# Nanobody variants against a Salinispora H-type lectin domain-containing protein

Target, an H-type lectin domain-containing protein from Salinispora: MTHWQSGMYITPARLGERESDEVAVSFVDLTSHTQVVTFAAPFAAPPHVSTQIVSGSGAAARWESRPINISTTGFTLFLYRGDGSVSPSTWTDVPVQWIAVL

Starting nanobody (VHH): EVQLVESGGGLVQAGGSLRLFCAASGFTFDNSVTAWLRQAPGKRREWVAYIIGEGDTIYADSVRDRFTISRDNAKNTVSLQMNSLKPEDTAIYFCAARAAPTSSDETPDGDFEHWGQGTQVTVSS

Structure prediction before any mutation:
Amino acid sequence: MTHWQSGMYITPARLGERESDEVAVSFVDLTSHTQVVTFAAPFAAPPHVSTQIVSGSGAAARWESRPINISTTGFTLFLYRGDGSVSPSTWTDVPVQWIAVL
Amino acid sequence: EVQLVESGGGLVQAGGSLRLFCAASGFTFDNSVTAWLRQAPGKRREWVAYIIGEGDTIYADSVRDRFTISRDNAKNTVSLQMNSLKPEDTAIYFCAARAAPTSSDETPDGDFEHWGQGTQVTVSS
């Protein structure tokens, strides 16, 4: 992370690289799910990644998301029941948003 | 053949501690999705802790700050340190695991591919 001081000019090299997208996730009768997300272009080093489930109605309400195995080319999206349950769920095109920042 | 074998269960007084171990043969825990789950009598099974990928951990709210999941890649074991045990922690504890996908051409994983037989933990008041 660049250390900011008064009077510094912001240049492209000081803001770092970033990419974001949304994936539509579908699966049948699972309590956890993994899915590879591939960056459109590789980062120079493994980025910081954040993920968020964008639930429309109830289907994903008890689920959480995490990026794991973050590399320069992608990460694995890990989805799991956040309430501890092993009762399965079925998802149809549930949107999950992510952002990667170098 | 893949086998997961749990050990370390037993009877303990409330407030006590236990450490569970899960040893694998034919499966490597490194970079996997591995969990401890439990099932109390008359209740449905629930997960209590995950250790995933390069070692990130996730805990159920009911055990956070009391249980610690860890992985020893050299010994190929996963363990669950359980402190400040309560009678409601009484359950059969299972180790379960699956490999994480490595490329975009892999099909989505199902639930856990491999399960241990379970080990009983009983916490008396």

The target site lies mainly on strands, which carry T34, V36, R66, I68, T76 and the aromatic pair F78 and Y80. Target loops add S32, N69 and the stretch from G82 to V86.

In the starting nanobody, V33 of CDR1 and Y50, I52 and I58 of CDR2 gather around target F78. Framework residue W47 lies against target Y80, R81, G82 and G84, hydrogen bonding to the backbones of R81 and G84. CDR3 meets the target between L30 and V36, and at T76.

All structures and binding outcomes here are computed predictions, and none comes from an experiment. Numbering is sequential along each chain and follows no antibody scheme. Residues belong to the nanobody unless identified as the target's. Each step makes one mutation in the current lead, the best design so far, and is judged against it.

Step 1. S to M at position 103 replaces a CDR3 serine that only grazes target V36. The result is a predicted loss, and the starting design remains the current lead. The variant cannot be placed confidently on the target, so no specific contact explains the result.

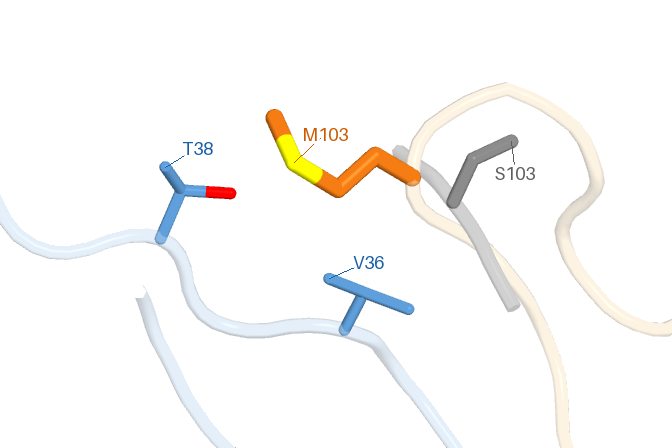
S to M at position 103 near target V36 and T38, with the old side chain gray, the new one orange and target residues blue. Only one of the repeated predictions is pictured each time, with dashes for its possible hydrogen bonds; the text counts only contacts that most of the models share.

Step 2. I to L at position 58 alters a CDR2 residue that rests against target R66, F78 and Y80. A predicted loss follows, and I58 stays. No reliable binding arrangement emerges. Leucine matches isoleucine in size and hydrophobic character, which suggests that the position of the branch matters here.

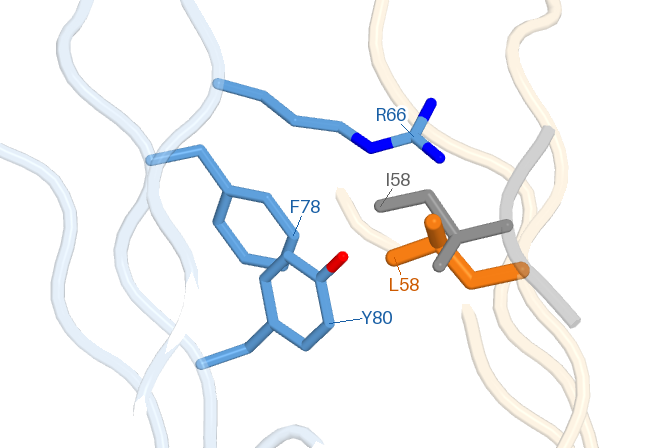
I to L at position 58, with target R66, F78 and Y80.

Step 3. Y to V at position 50 exchanges a CDR2 ring lying against target F78 and Y80 for a small branched group. This brings a large predicted loss, so Y50 is retained. The complex is modelled without confidence, but valine is plausibly too short to cover the two target rings.

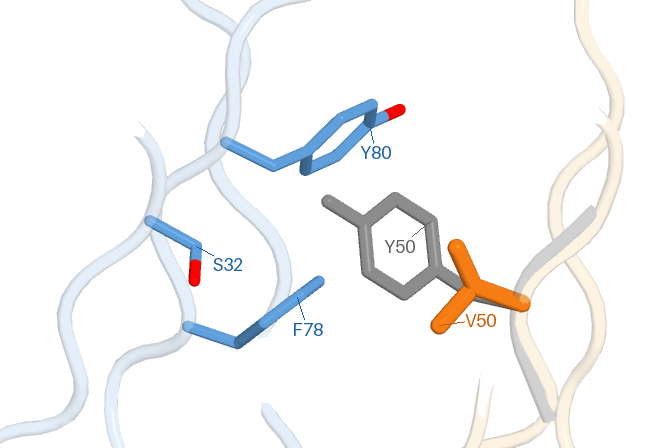
Y to V at position 50, laid onto the earlier design's pose beside target S32, F78 and Y80.

Step 4. I to F at position 58 puts a ring where isoleucine meets target R66, F78 and Y80. The predicted loss is large, and the mutation is dropped. The variant's placement is uncertain. Although the neighbouring surface is aromatic, the available space may not suit a broad, rigid side chain.

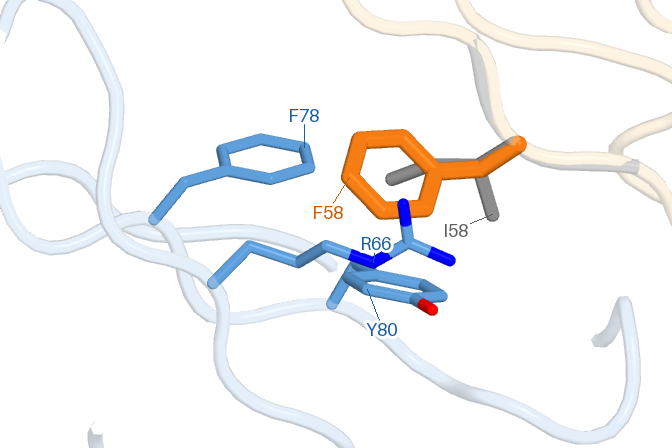
I to F at position 58, overlaid on the earlier pose with target R66, F78 and Y80.

Step 5. D to G at position 109 removes a CDR3 carboxylate that hydrogen bonds to target T34. The variant shows a predicted gain and becomes the current lead. The G109 backbone now bonds to both the backbone and side chain of target T34. In addition, the P101 backbone bonds to target T76, and P108 meets target Q35. Removing aspartate probably lets the loop settle directly against the strand.

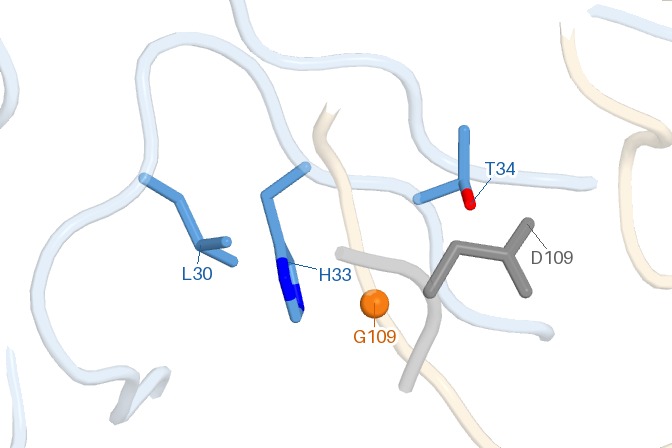
D to G at position 109, with target L30, H33 and T34.

Step 6. Y to I at position 50 substitutes an aliphatic group for the ring contacting target F78 and Y80. Y50 is kept after a large predicted loss. There is no dependable model of the complex, but together with valine this result suggests that hydrophobicity alone cannot replace a flat ring.

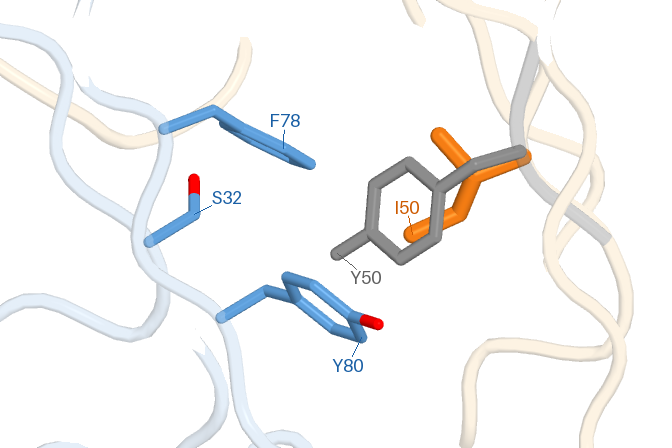
Y to I at position 50, with target S32, F78 and Y80.

Step 7. G to Y at position 53 adds a bulky side chain where CDR2 lightly brushes target I68 and N69. It produces a large predicted loss, and G53 remains. With the binding geometry unresolved, the cause is uncertain: tyrosine may crowd the interface or disturb a turn that depends on glycine.

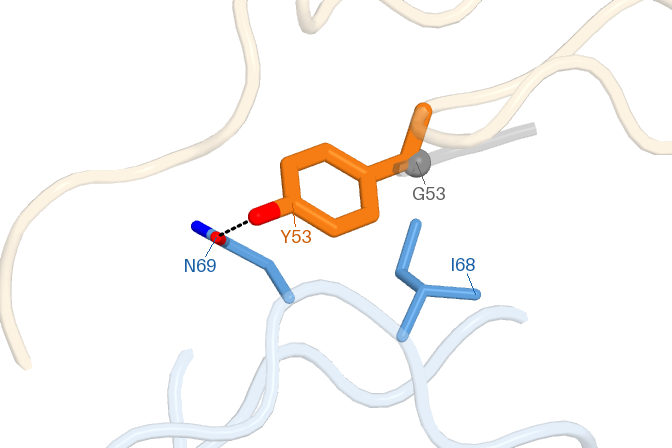
G to Y at position 53, with target I68 and N69.

Step 8. G to H at position 109 changes the residue whose backbone bonds twice to target T34. The outcome is a predicted loss, leaving G109 in place. Both bonds survive, but the P101 bond to target T76 and the P108 contact with target Q35 disappear. Histidine seems to unsettle the surrounding loop.

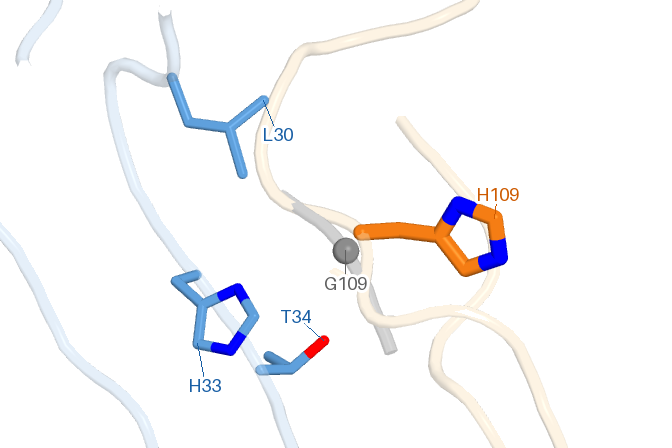
G to H at position 109, with target L30, H33 and T34.

Step 9. S to L at position 103 enlarges the serine that skims target V36. This gives a predicted loss, and serine stays. Leucine contacts target V36, T73 and G74, and E106 also reaches target V36, so the added contacts do not explain the outcome. Taken with methionine, the result suggests that a small or polar residue suits this position.

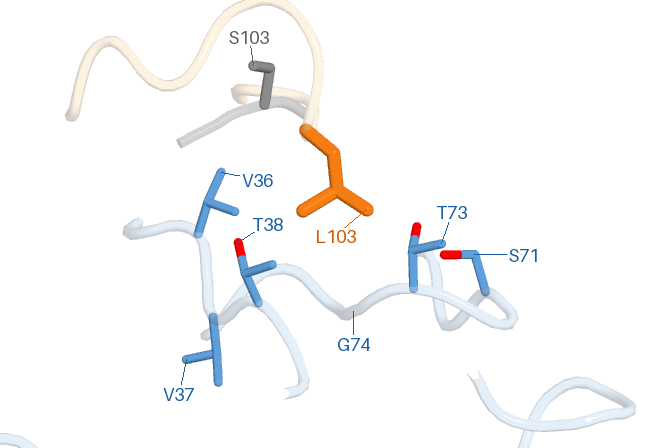
S to L at position 103, with target residues including V36, T73 and G74.

Step 10. Y to F at position 50 removes the hydroxyl from the ring against target F78 and Y80. Predicted binding is essentially unchanged, and the current lead keeps tyrosine. Phenylalanine preserves both contacts, while the E54 backbone gains a bond to target N69. Given the valine and isoleucine results, the ring appears to be the important feature.

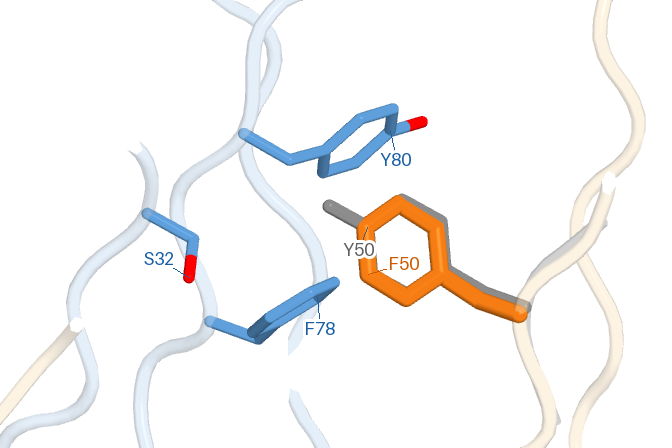
Y to F at position 50, with target S32, F78 and Y80.

Step 11. P to G at position 101 replaces a CDR3 proline that sits against target T34, V36 and T76 and bonds to the last through its backbone. A large predicted loss results, so proline is retained. Glycine makes only glancing contact with target V36 and T76. The nanobody shifts, and W47 loses its packing against target Y80 and G82 and its bond to target R81. Proline's rigidity may help to orient the wider interface.

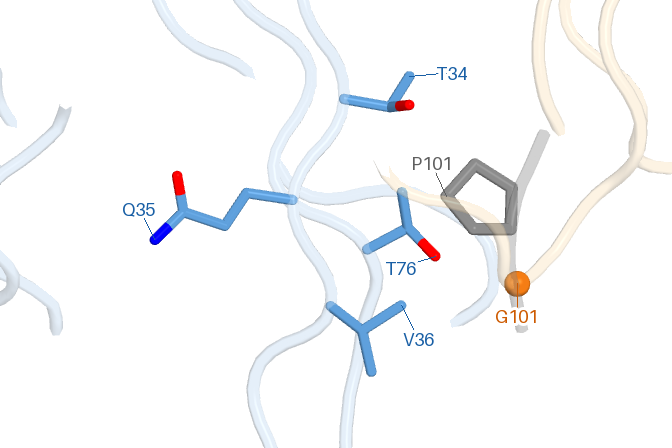
P to G at position 101, with target T34, Q35, V36 and T76.

Step 12. A to I at position 100 extends a CDR3 side chain in faint contact with target I68 and N69. A predicted gain makes this the current lead. Isoleucine itself only brushes those residues and target T76. Elsewhere, N31 and the E54 backbone bond to target N69, and P108 meets target H33, while P101 gives up its packing against target T34 and V36 and its bond to target T76. The benefit may come from a resettling of the loops.

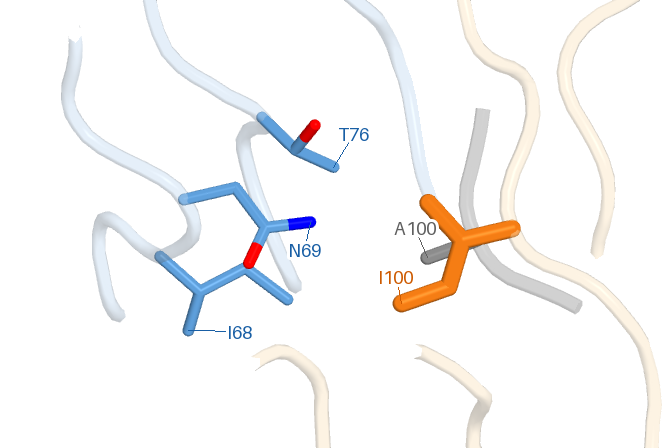
A to I at position 100, with target I68, N69 and T76.

Step 13. G to R at position 109 attaches a long, positively charged side chain to the backbone that pairs with target T34. There is no clear predicted gain or loss, and glycine stays. Both hydrogen bonds persist, suggesting that this pairing does not require glycine.

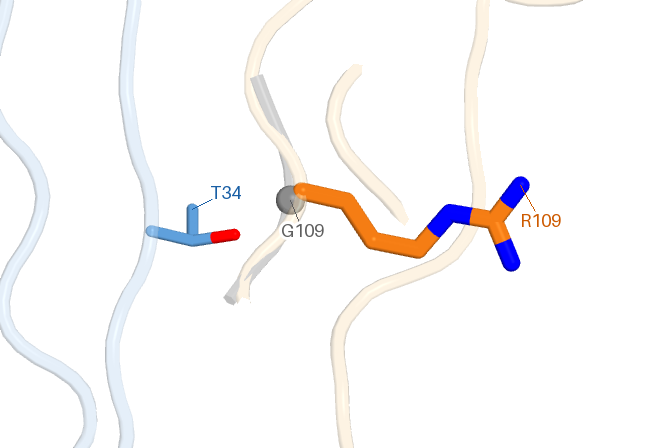
G to R at position 109, with target T34.

Step 14. R to Y at position 98 replaces a CDR3 arginine that, in the current lead, hydrogen bonds to target T34. The mutation yields a predicted gain and is carried forward. Tyrosine lies against target T34 and bonds to target S32, although D111 loses its bond to the backbone of target T31. A ring with a polar tip probably suits these small hydroxyl-bearing residues by providing both packing and a hydrogen bond.

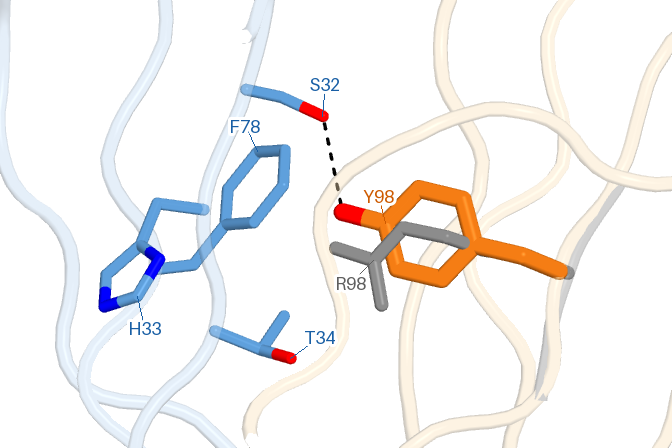
R to Y at position 98, with target S32, H33, T34 and F78.

Step 15. I to T at position 100 puts a smaller, polar residue where isoleucine grazes target T34, I68, N69 and T76. The variant suffers a large predicted loss and is set aside. Threonine holds no steady contact, and the nanobody moves. New contacts form, including a Y50 bond to target S32, but W47 loses its backbone bond to target G84 and R45 leaves target V86. Isoleucine's nonpolar bulk may support the loop despite its light contacts.

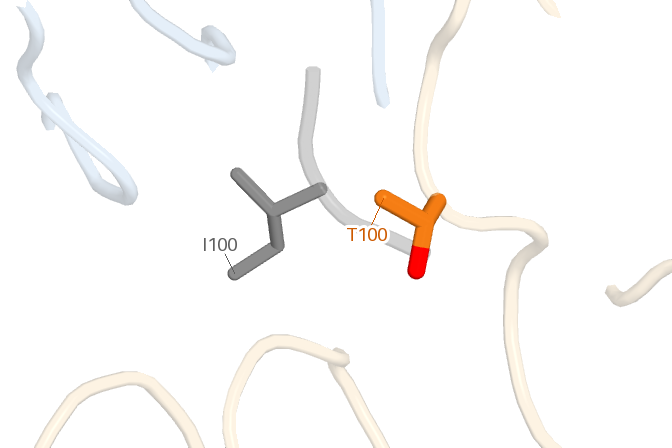
I to T at position 100, with the old binder laid onto the new pose and no target residue close enough to draw.

Step 16. I to W at position 100 introduces a double ring at the same light contact with target T34, I68, N69 and T76. Here too the predicted loss is large, and I100 stays. Tryptophan presses against target N69 and T76, but W47 parts from target G82, Y50 parts from target Y80, and the G110 backbone loses its bond to target S32. Its bulk probably levers other parts of the interface away.

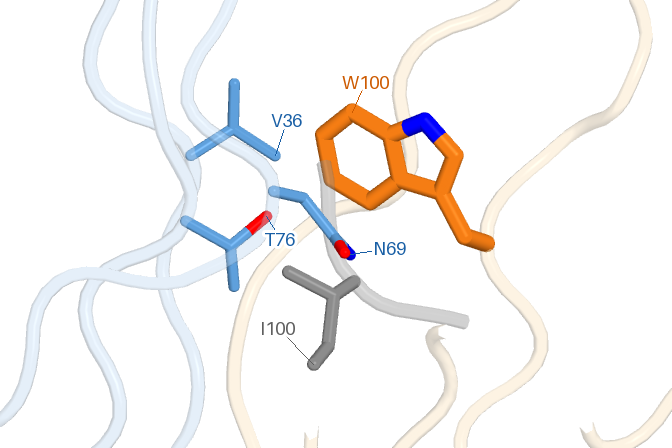
I to W at position 100 near target V36, N69 and T76, with the old binder laid onto the new pose.

Step 17. I to Q at position 58 places an amide where isoleucine contacts target R66, F78 and Y80. A large predicted loss leaves the current lead as it is. No trustworthy placement is obtained, but a flexible, polar side chain is likely a poor match for this largely aromatic patch.

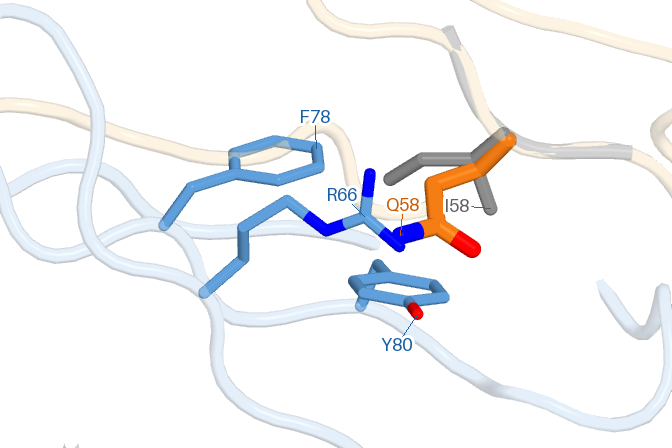
I to Q at position 58, overlaid on the earlier pose with target R66, F78 and Y80.

Step 18. G to L at position 109 adds a hydrophobic side chain to the backbone bonded to target T34. Predicted binding holds about level, and G109 is kept. Both bonds remain, as with arginine, consistent with a main-chain interaction that tolerates quite different side chains.

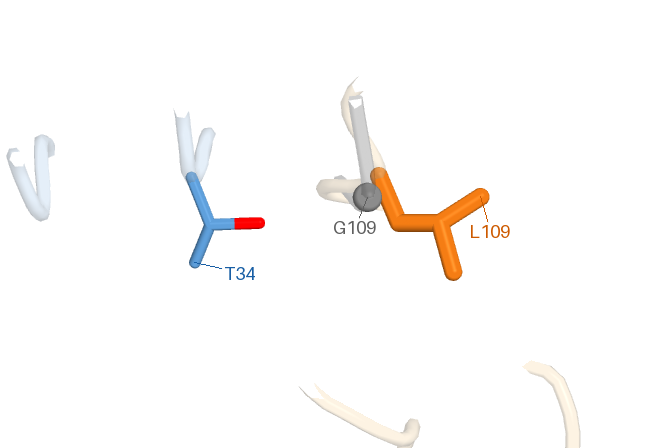
G to L at position 109, with target T34.

Step 19. I to Y at position 58 swaps the isoleucine against target R66, F78 and Y80 for a phenol ring. The result is a large predicted loss, and isoleucine remains. Tyrosine touches all three residues, but the neighbouring T57 backbone loses its bond to target R66. The ring may hold CDR2 away from the target, which would also fit the phenylalanine result.

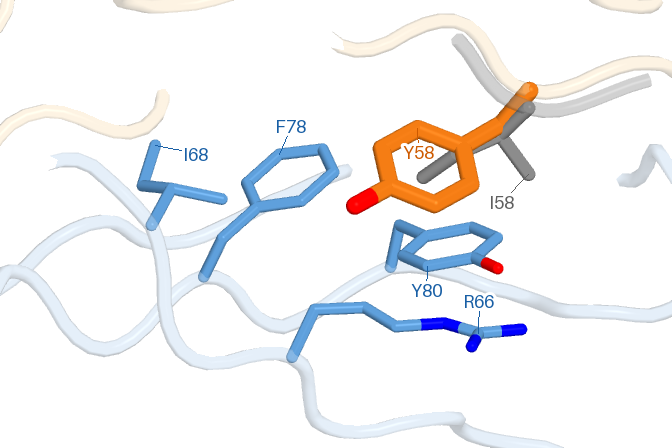
I to Y at position 58, with target R66, I68, F78 and Y80.

The best design combines R to Y at position 98, A to I at position 100 and D to G at position 109, all in CDR3. It shows a large predicted gain over the start, and its interface is modelled with confidence.

Final nanobody: EVQLVESGGGLVQAGGSLRLFCAASGFTFDNSVTAWLRQAPGKRREWVAYIIGEGDTIYADSVRDRFTISRDNAKNTVSLQMNSLKPEDTAIYFCAAYAIPTSSDETPGGDFEHWGQGTQVTVSS

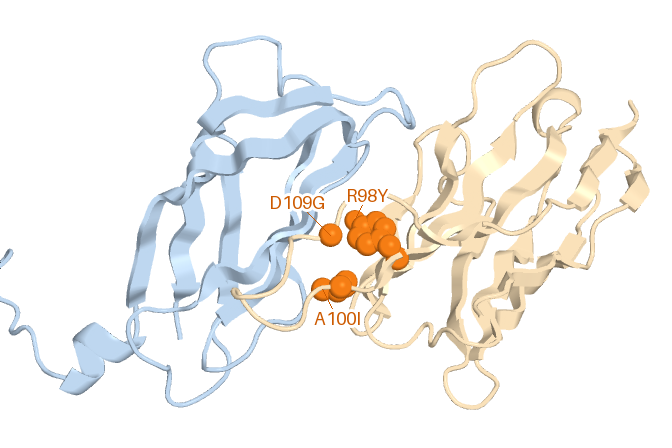
The final complex, with the target pale blue, the nanobody pale orange and side chains that differ from the start as orange spheres.

The predictions favor a binder that covers target F78 and Y80 with closely fitted side chains. Position 50 calls for an aromatic ring, either tyrosine or phenylalanine, and position 58 prefers isoleucine even to leucine. V33 and I52 complete this patch, while W47 spans target Y80 and the adjoining loop, though these three positions are not varied.

In CDR3, the predictions favor tyrosine at position 98 beside target S32 and T34, a medium-sized hydrophobic residue such as isoleucine at 100, and proline over glycine at 101. Position 109 contributes by pairing its backbone with target T34, and glycine, arginine and leucine serve about equally there.

The choices predicted to weaken binding are small or branched aliphatic residues at 50, rings or an amide at 58, threonine or tryptophan at 100, and aspartate or histidine at 109. Enlarging G53 to tyrosine, or S103 to leucine or methionine, is also disfavored. Extra contact at a single position is not enough for a predicted gain on this target, so a mutation is best judged by what also happens to the packing and backbone hydrogen bonds elsewhere in the interface.